Engineer: The target is a CRAL-TRIO domain-containing protein from Poales.

Target sequence: MTCPEDAPPATPLTENELLLKKSEVIKIQGPDKKGRPILRIVGKYFPANILKGESAEAALKGYLQKRILPELEKKPFVIVYIHTRVSRCDNFPGLSVLRSVLESVPDTVHEAIRKLFFVHPGLQSRIFFFTFGCIFFGPGLYAKLKYIARMEYLRPYIALEQLQIPDFVKEHDGTLEIHPLCDYGIVKPVCVEMEMDSRRWNLLDDFYDDLLLRGTKQAKLSEAF

Starting binder sequence: PSAAEEYLELLREMVKKYKGDPEKLYILIKLAQINGRIEYGVTDEQFFETLREVKKEIDDDDN

Co-folded model of the target and the binder:
């Protein structure tokens, strides 16, 4: 029996990279309606309570390099990032980690990304990327960002059966159909009679209005610059 | 680094990128202050100290 030397075995995964694989946070799916691979990323699946700081950074870089990028190499592809119900405490690896991972991806892979679909963005995500999107993603990738408020809005680009859409994402979509303003991250739970959520939203709106009206005075901004 | 520290590094980069467009920078700084306070625990003291530091860096580089 002969083992072809030009067919090397797959590089083994570390313990933390195996955790990422088992989490299903990053999977290749597809194709889209143009025959391109889909990189599905589910934010809620990231185990931030276990993977933190440098260990999260190393695991993400290693897993992408060993299992994801070789499958996407030199081909146009799209990204579907699902932000549904992401908790900053439980599911967010941190800004520095995400930026370091994005910067580690070769330019040829960045250029191969045709669209970045950002599913279920909240108001805070929209504000963050309006403010920092060019810096966080770089101007090339930021220009490819498209917000998707409801899964049905992907249908012009992707037959939804080509994605493994988690049940909690479908459930969230169902609540948006009852609250049309939820599409923009502005929500009042009219179909749920819970005053606590209404008070939180009103308080946040008042806080934003107060800060925007009082904001950085022109004199303070001039002093800074 | 804390979440606030990570956020303030983005603020520094944003200010440097838009230093030549003060009207746009003014709007972006106001949005960054609100988002930083609510989402990243950035105090006003930290925020304005960072702006002062980056302003000095820009002035030193221009000289």
């Amino acid at each position: 029996m002969t083992c072809p030397e030009d067919a090397p075995p797959a590089t083994p995964l570390t313990e933390n990279e195996l955790l990422l694989k088992k989490s299903e946070v990053i999977k290749i799916q597809g194709p889209d309606k143009k025959g391109r691979p889909i990189l599905r990323i589910v934010g809620k699946y990231f185990p931030a309570n276990i993977l933190k700081g440098e260990s999260a950074e190393a695991a993400l870089k290693g897993y992408l390099q060993k299992r994801i990028l070789p499958e996407l190499e030199k081909k146009p592809f799209v990204i579907v990032y699902i932000h549904t119900r992401v908790s900053r405490c439980d599911n967010f690896p941190g800004l520095s980690v995400l930026r370091s991972v994005l910067e580690s991806v070769p330019d040829t892979v960045h250029e191969a990304i045709r669209k970045l679909f950002f599913v279920h963005p909240g108001l805070q995500s929209r504000i963050f990327f309006f403010t920092f999107g060019c810096i966080f993603f770089g101007p090339g990738l930021y220009a490819k960002l498209k917000y998707i408020a409801r899964m049905e809005y992907l249908r012009p680009y992707i037959a939804l059966e080509q994605l493994q859409i988690p049940d909690f994402v479908k459930e969230h979509d169902g609540t948006l159909e009852i609250h049309p303003l939820c599409d923009y991250g502005i929500v009042k739970p009219v179909c749920v009679e819970m005053e606590m959520d209404s008070r939180r939203w009103n308080l946040l709106d008042d806080f934003y209005d107060d800060l925007l009206l009082r904001g950085t005075k022109q004199a303070k901004l001039s002093e800074a610059f | 680094p804390s979440a606030a520290e990570e956020y303030l590094e983005l603020l520094r980069e944003m200010v440097k990128k838009y230093k030549g467009d003060p009207e746009k920078l003014y709007i972006l700084i106001k949005l960054a202050q609100i988002n930083g306070r609510i989402e990243y625990g950035v105090t006003d003291e930290q925020f304005f100290e960072t702006l002062r530091e980056v302003k000095k860096e820009i002035d030193d580089d221009d000289n």

Analyst: All structures and binding outcomes here are computed predictions, and none is confirmed by measurement.

Engineer: The first design changes the binder's leucine 31 to phenylalanine. In the second helix, Leu31 rests on the target's Ile127 and Phe130. What happens?

Analyst: It is predicted to bind far worse, and no reliable complex emerges. The ring may be too bulky for a space that leucine fits.

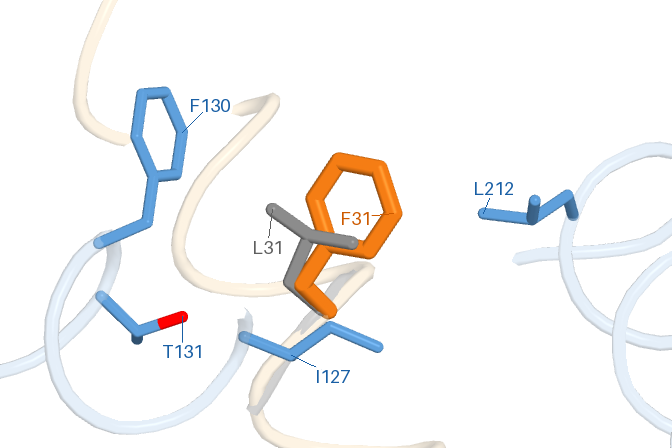
Leucine 31 to phenylalanine, overlaid on the parent's pose by the target's Ile127 and Phe130, with the old side chain gray, the new one orange and target residues blue. Throughout, dashed lines are the polar contacts of just the one model drawn; the text follows the consensus of the predictions, so the two can differ.

Engineer: From the same parent, what about glutamate 13 to arginine, glutamine 33 to alanine and glutamate 39 to arginine? Glu13 forms a salt bridge with the target's Arg99 and touches Ile135, Gln33 has no steady contact, and Glu39 meets the target's Gln124.

Analyst: This is a poorer predicted binder, with an uncertain placement. Arg13 would face another positive charge, though the three changes can't be separated.

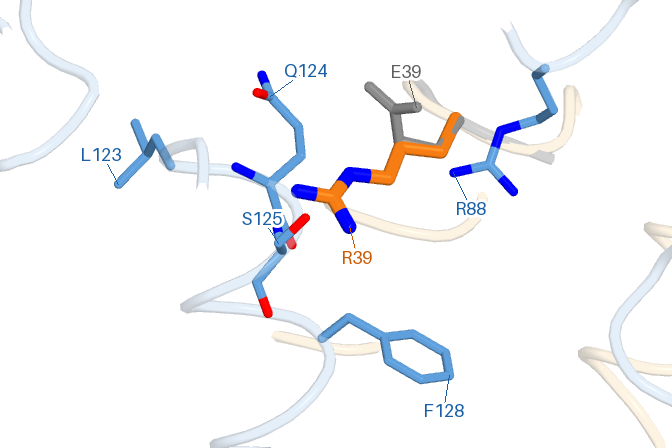
Glutamate 39 to arginine, overlaid on the parent's pose near the target's Arg88 and Gln124.

Engineer: And glutamate 6 to arginine? In the first helix, Glu6 lies against the target's Ser96 and hydrogen-bonds to it and to the Leu95 backbone.

Analyst: The predicted loss is large, with no dependable pose. Arginine probably can't replace a carboxylate that accepts hydrogen bonds there.

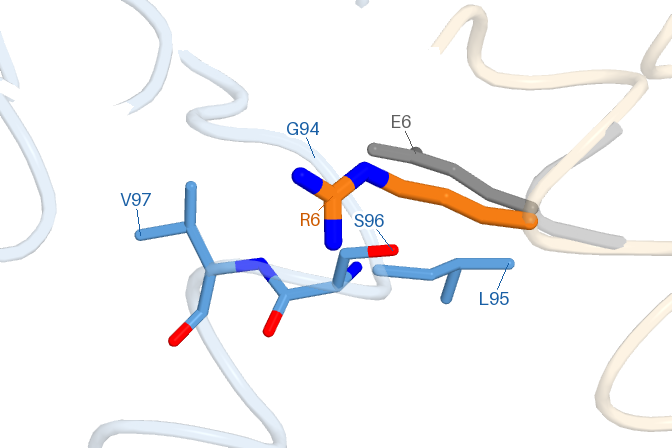
Glutamate 6 to arginine, overlaid on the parent's pose beside the target's Leu95 and Ser96.

Engineer: Take leucine 10 to serine, isoleucine 29 to methionine and arginine 37 to glutamate. Leu10 nestles among the target's Leu95, Arg99, Phe128 and Phe132, and Ile29 touches its Leu221 and Phe225. Arg37 has no regular partner.

Analyst: That scores far below the parent, and the binder finds no clear position. Small, polar serine could leave a hydrophobic patch uncovered, but the other changes may contribute.

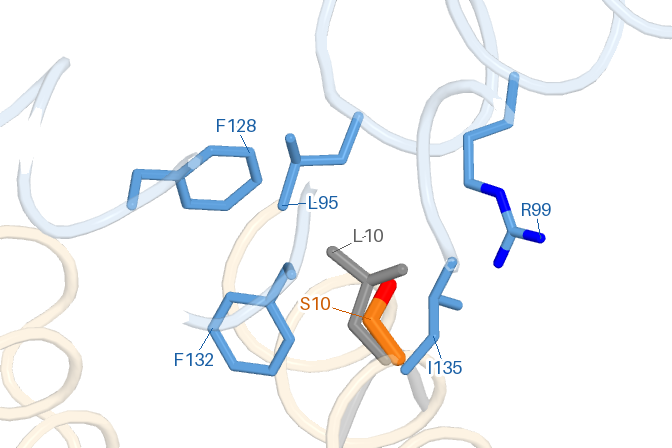
Leucine 10 to serine, overlaid on the parent's pose among the target's Leu95, Phe128 and Phe132.

Engineer: How about tyrosine 40 to glutamate? Tyr40 sits in a binder loop, against the target's Leu95.

Analyst: Predicted binding is much worse, and the complex is uncertain. A charged group likely makes a poor substitute for a ring beside leucine.

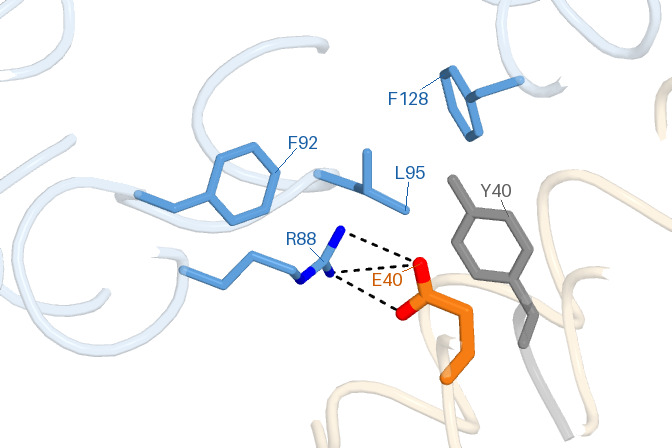
Tyrosine 40 to glutamate, with the target's Arg88, Phe92, Leu95 and Phe128.

Engineer: Next come leucine 11 to isoleucine, valine 15 to phenylalanine and arginine 37 to valine. Leu11 grazes the target's Phe132, and the others make no lasting contact.

Analyst: It is a far poorer predicted binder, without a trustworthy pose. The contacts don't explain this, though the binder's own packing might suffer.

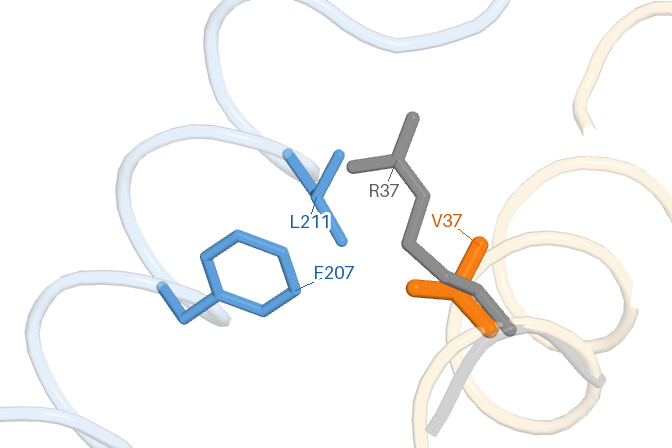
Arginine 37 to valine, overlaid on the parent's pose near the target's Phe207 and Leu211.

Engineer: What about glutamate 6 to tryptophan, proline 22 to alanine and lysine 30 to alanine? Glu6 has its hydrogen bonds to the target's Leu95 and Ser96, Pro22 has no steady partner, and Lys30 brushes the target's Leu212 and Thr216.

Analyst: The design is predicted to bind far worse and has no convincing placement. Losing Glu6's bonds is a plausible cause, although that change isn't isolated here.

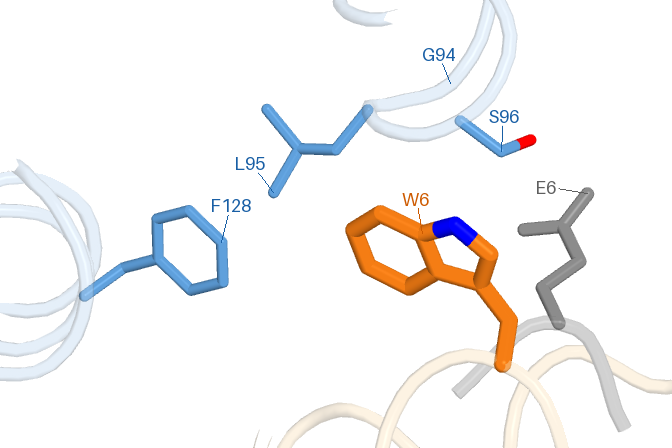
Glutamate 6 to tryptophan, beside the target's Leu95 and Ser96.

Engineer: Consider isoleucine 29 to leucine alone, at the contact with the target's Leu221 and Phe225.

Analyst: It scores about level with the parent, which stays. The pose shifts: the binder's Leu29 and Tyr26 meet the target's Phe207, and the binder's Phe48 reaches the target's Leu211. One hydrophobic contact seems to substitute for another.

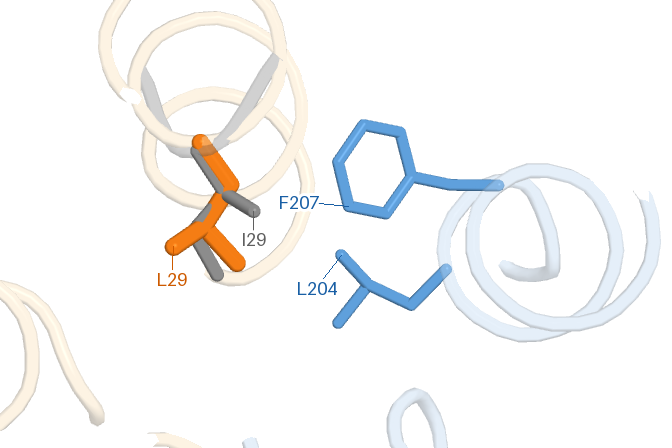
Isoleucine 29 to leucine near the target's Leu204 and Phe207, with the parent overlaid on the new pose.

Engineer: And tyrosine 40 to leucine, where the ring leans on the target's Leu95?

Analyst: That brings a large predicted loss and no reliable pose. Being hydrophobic is apparently not enough, so the ring's flat shape or reach may matter.

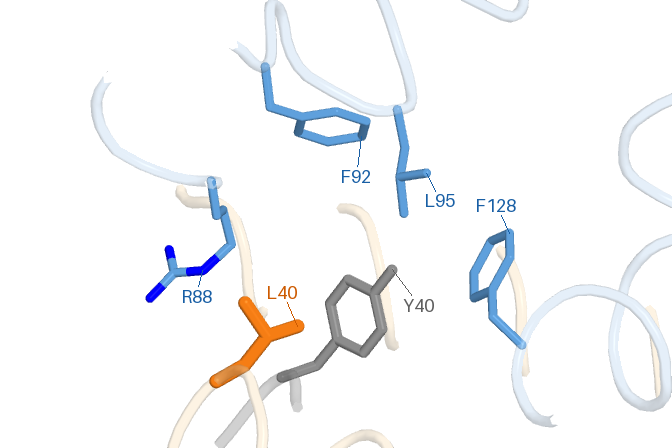
Tyrosine 40 to leucine, with the target's Phe92, Leu95 and Phe128.

Engineer: What of glutamate 6 to tyrosine, replacing the side chain that hydrogen-bonds to the target's Leu95 and Ser96?

Analyst: It scores below the parent. In a shifted pose, Tyr6 lies against the target's Leu95, Ser96 and Arg99 and hydrogen-bonds to Arg99. The binder's Leu10 gains the target's Phe136, while its Ile29 loses the target's Phe225. The new contacts seem not to repay the loss of glutamate's bonds.

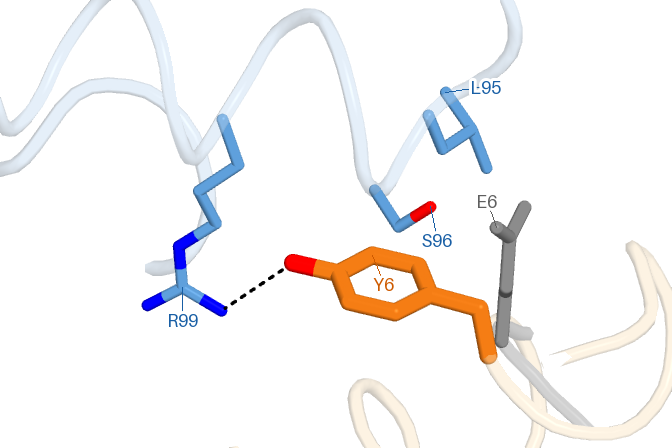
Glutamate 6 to tyrosine by the target's Leu95, Ser96 and Arg99, with the parent overlaid on the new pose.

Engineer: How about tyrosine 40 to phenylalanine, at that loop contact with the target's Leu95?

Analyst: This is predicted to bind better and becomes the parent. The pose adjusts, and Phe40 sits against the target's Arg88, Leu95 and Phe128. Without the hydroxyl, the ring probably settles more easily into this largely nonpolar spot.

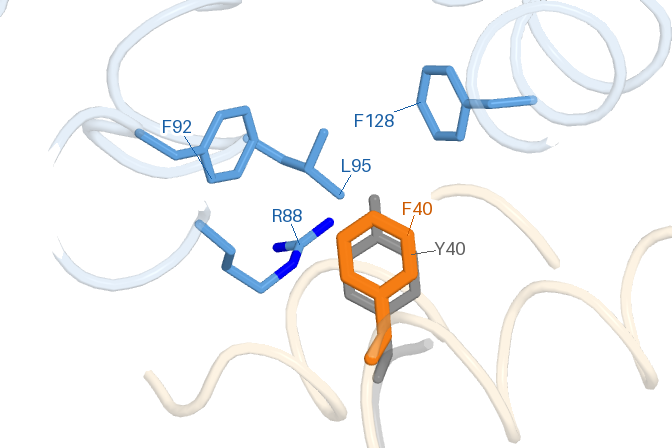
Tyrosine 40 to phenylalanine, among the target's Arg88, Leu95 and Phe128.

Engineer: Now alanine 3 to glutamate, lysine 17 to tyrosine and phenylalanine 48 to alanine. Ala3 has no steady contact, Lys17 touches the target's Cys134 and Ile135, and Phe48 skims its Leu212.

Analyst: There is a predicted gain, so all three carry forward in the new parent. With the pose shifted, Glu3 forms a salt bridge with the target's Arg88, Tyr17 keeps the old lysine's partners, and Ala48 has none. The charge pair and the ring's nonpolar surface could each help, but neither is tested alone.

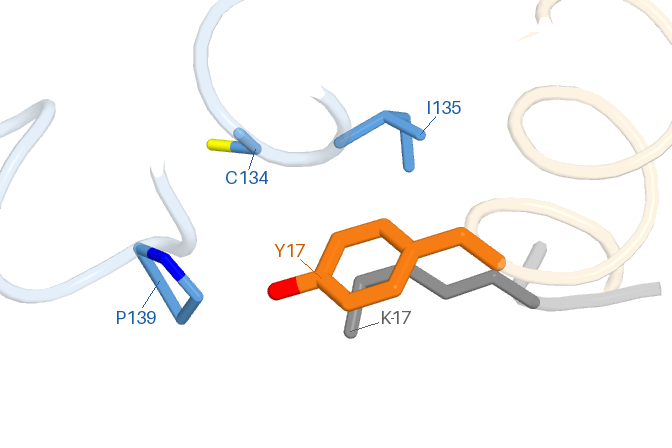
Lysine 17 to tyrosine, by the target's Cys134, Ile135 and Pro139.

Engineer: Take glutamate 23 to aspartate, isoleucine 27 to glycine and phenylalanine 40 to lysine. Only Phe40 has steady contacts, with the target's Arg88, Leu95 and Phe128.

Analyst: The design scores far below the parent. Asp23 and Gly27 still make no regular contact, the pose moves, and the binder's Leu28 loses the target's Thr131. Lys40 puts a positive charge near the target's Arg88, which likely repels it, and glycine may also weaken the helix.

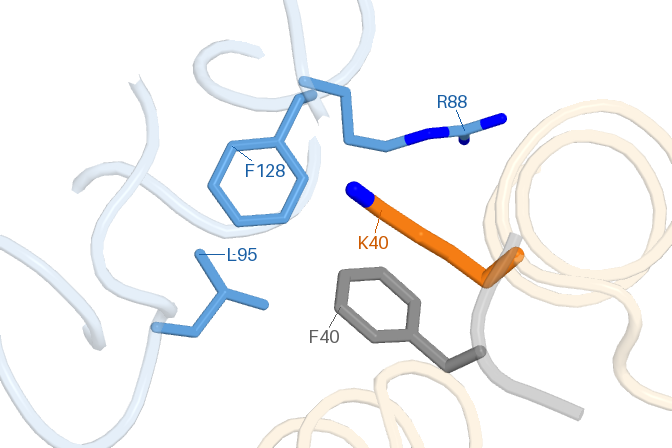
Phenylalanine 40 to lysine, near the target's Arg88, Leu95 and Phe128.

Engineer: What about leucine 11 to phenylalanine, glutamate 13 to lysine and asparagine 35 to aspartate? Leu11 grazes the target's Phe132, Glu13 pairs with its Arg99, and Asn35 lightly touches its Gln124, Ile127, Phe128 and Phe132.

Analyst: It is a much poorer predicted binder, with no clear pose. Reversing the charge at 13 or adding one beside hydrophobic residues at 35 could be responsible, as could the larger ring at 11.

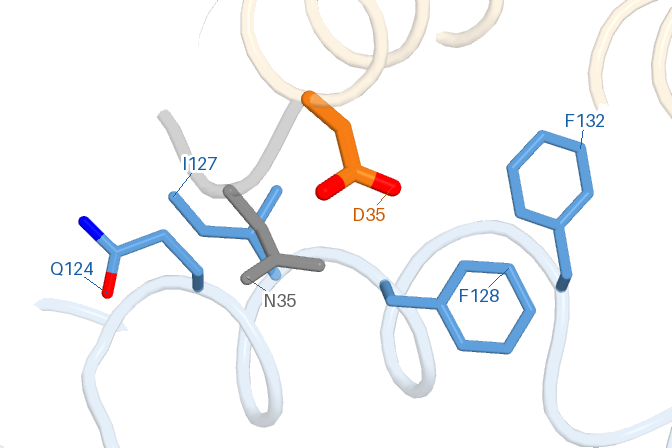
Asparagine 35 to aspartate, near the target's Gln124, Ile127, Phe128 and Phe132.

Engineer: And leucine 11 to lysine, methionine 14 to leucine and leucine 25 to phenylalanine? Leu11 just reaches the target's Phe132, Met14 rests on its Phe132 and Ile135, and Leu25 on its Phe225.

Analyst: The predicted loss is large, and the placement unreliable. Every design altering Leu11 fares badly, hinting at a structural role, but each carries other changes too.

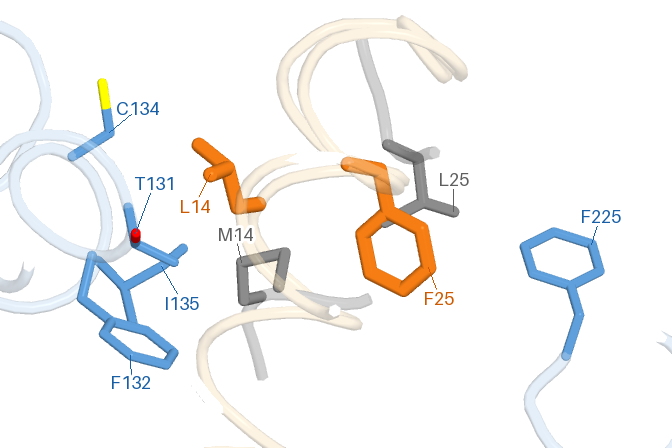
Methionine 14 to leucine and leucine 25 to phenylalanine, overlaid on the parent's pose with the target's Phe132, Ile135 and Phe225.

Engineer: Consider leucine 10 to arginine alone, amid the target's Leu95, Arg99, Phe128 and Phe132.

Analyst: It is predicted to bind far worse, with no dependable complex. Arginine would push a charge into a hydrophobic patch next to Arg99. Together with the serine design, this suggests the position needs a nonpolar side chain.

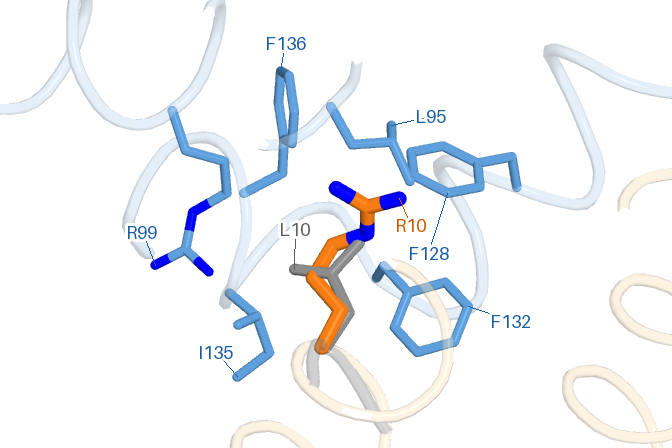
Leucine 10 to arginine, overlaid on the parent's pose among the target's Leu95, Arg99, Phe128 and Phe132.

Engineer: How about glutamate 13 to leucine? Glu13 bridges to the target's Arg99 and touches its Ile135.

Analyst: That scores far below the parent and yields no reliable pose. Leucine adds no repelling charge, so the salt bridge itself probably matters, which also fits the arginine and lysine designs.

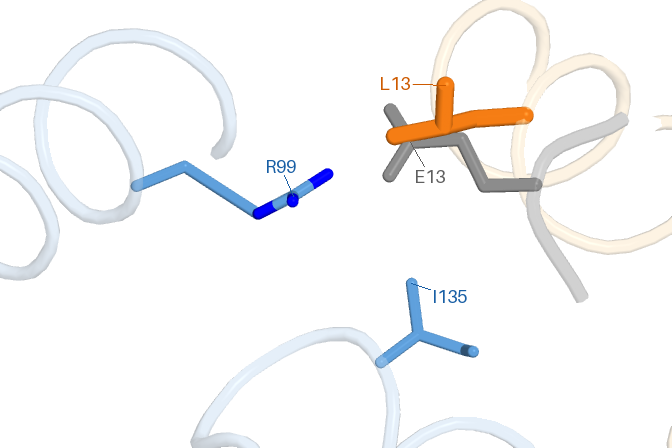
Glutamate 13 to leucine, overlaid on the parent's pose by the target's Arg99 and Ile135.

Engineer: And glutamate 39 to tryptophan? Glu39, in the second helix, lies against the target's Gln124.

Analyst: It is a better predicted binder and becomes the parent. As the pose shifts, Trp39 keeps the Gln124 contact and its backbone hydrogen-bonds to the target's Arg88. The broad ring may pack better and help position that backbone.

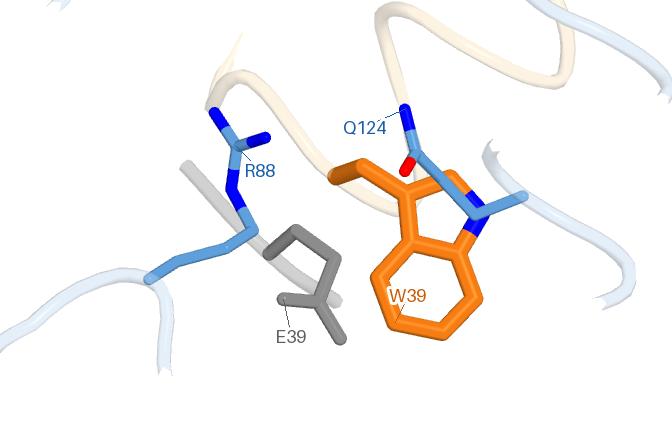
Glutamate 39 to tryptophan, with the target's Arg88 and Gln124.

Engineer: Which design is best overall?

Analyst: That last one, which is predicted to bind far better than the start. It carries Glu3, Tyr17, Trp39, Phe40 and Ala48.

Final sequence: PSEAEEYLELLREMVKYYKGDPEKLYILIKLAQINGRIWFGVTDEQFAETLREVKKEIDDDDN

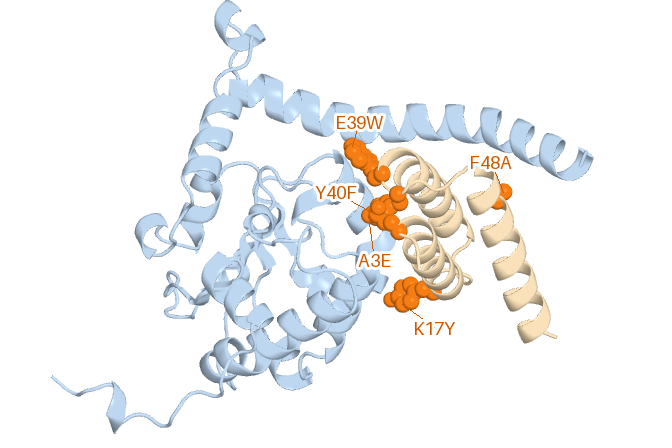
The final complex, with the target pale blue, the binder pale orange and side chains that differ from the start as orange spheres.

Engineer: So what does this target want from a binder?

Analyst: The predictions favor nonpolar cover for the target's Leu95, Ile127, Phe128, Phe130, Phe132 and Ile135, supplied by the binder's Tyr7, Leu10, Met14, Leu28, Leu31 and Ala32. They also favor rings near the target's Gln124 and Arg88, with tryptophan at binder position 39 and phenylalanine at 40.

Around that core, they favor glutamates: at binder position 6 for hydrogen bonds to the target's Leu95 and Ser96, at 13 for its Arg99, and possibly at 3 for its Arg88. They disfavor replacing Glu6 or Glu13, placing positive charges near those arginines, making position 10 polar, enlarging Leu31 to phenylalanine, or giving up the ring at 40.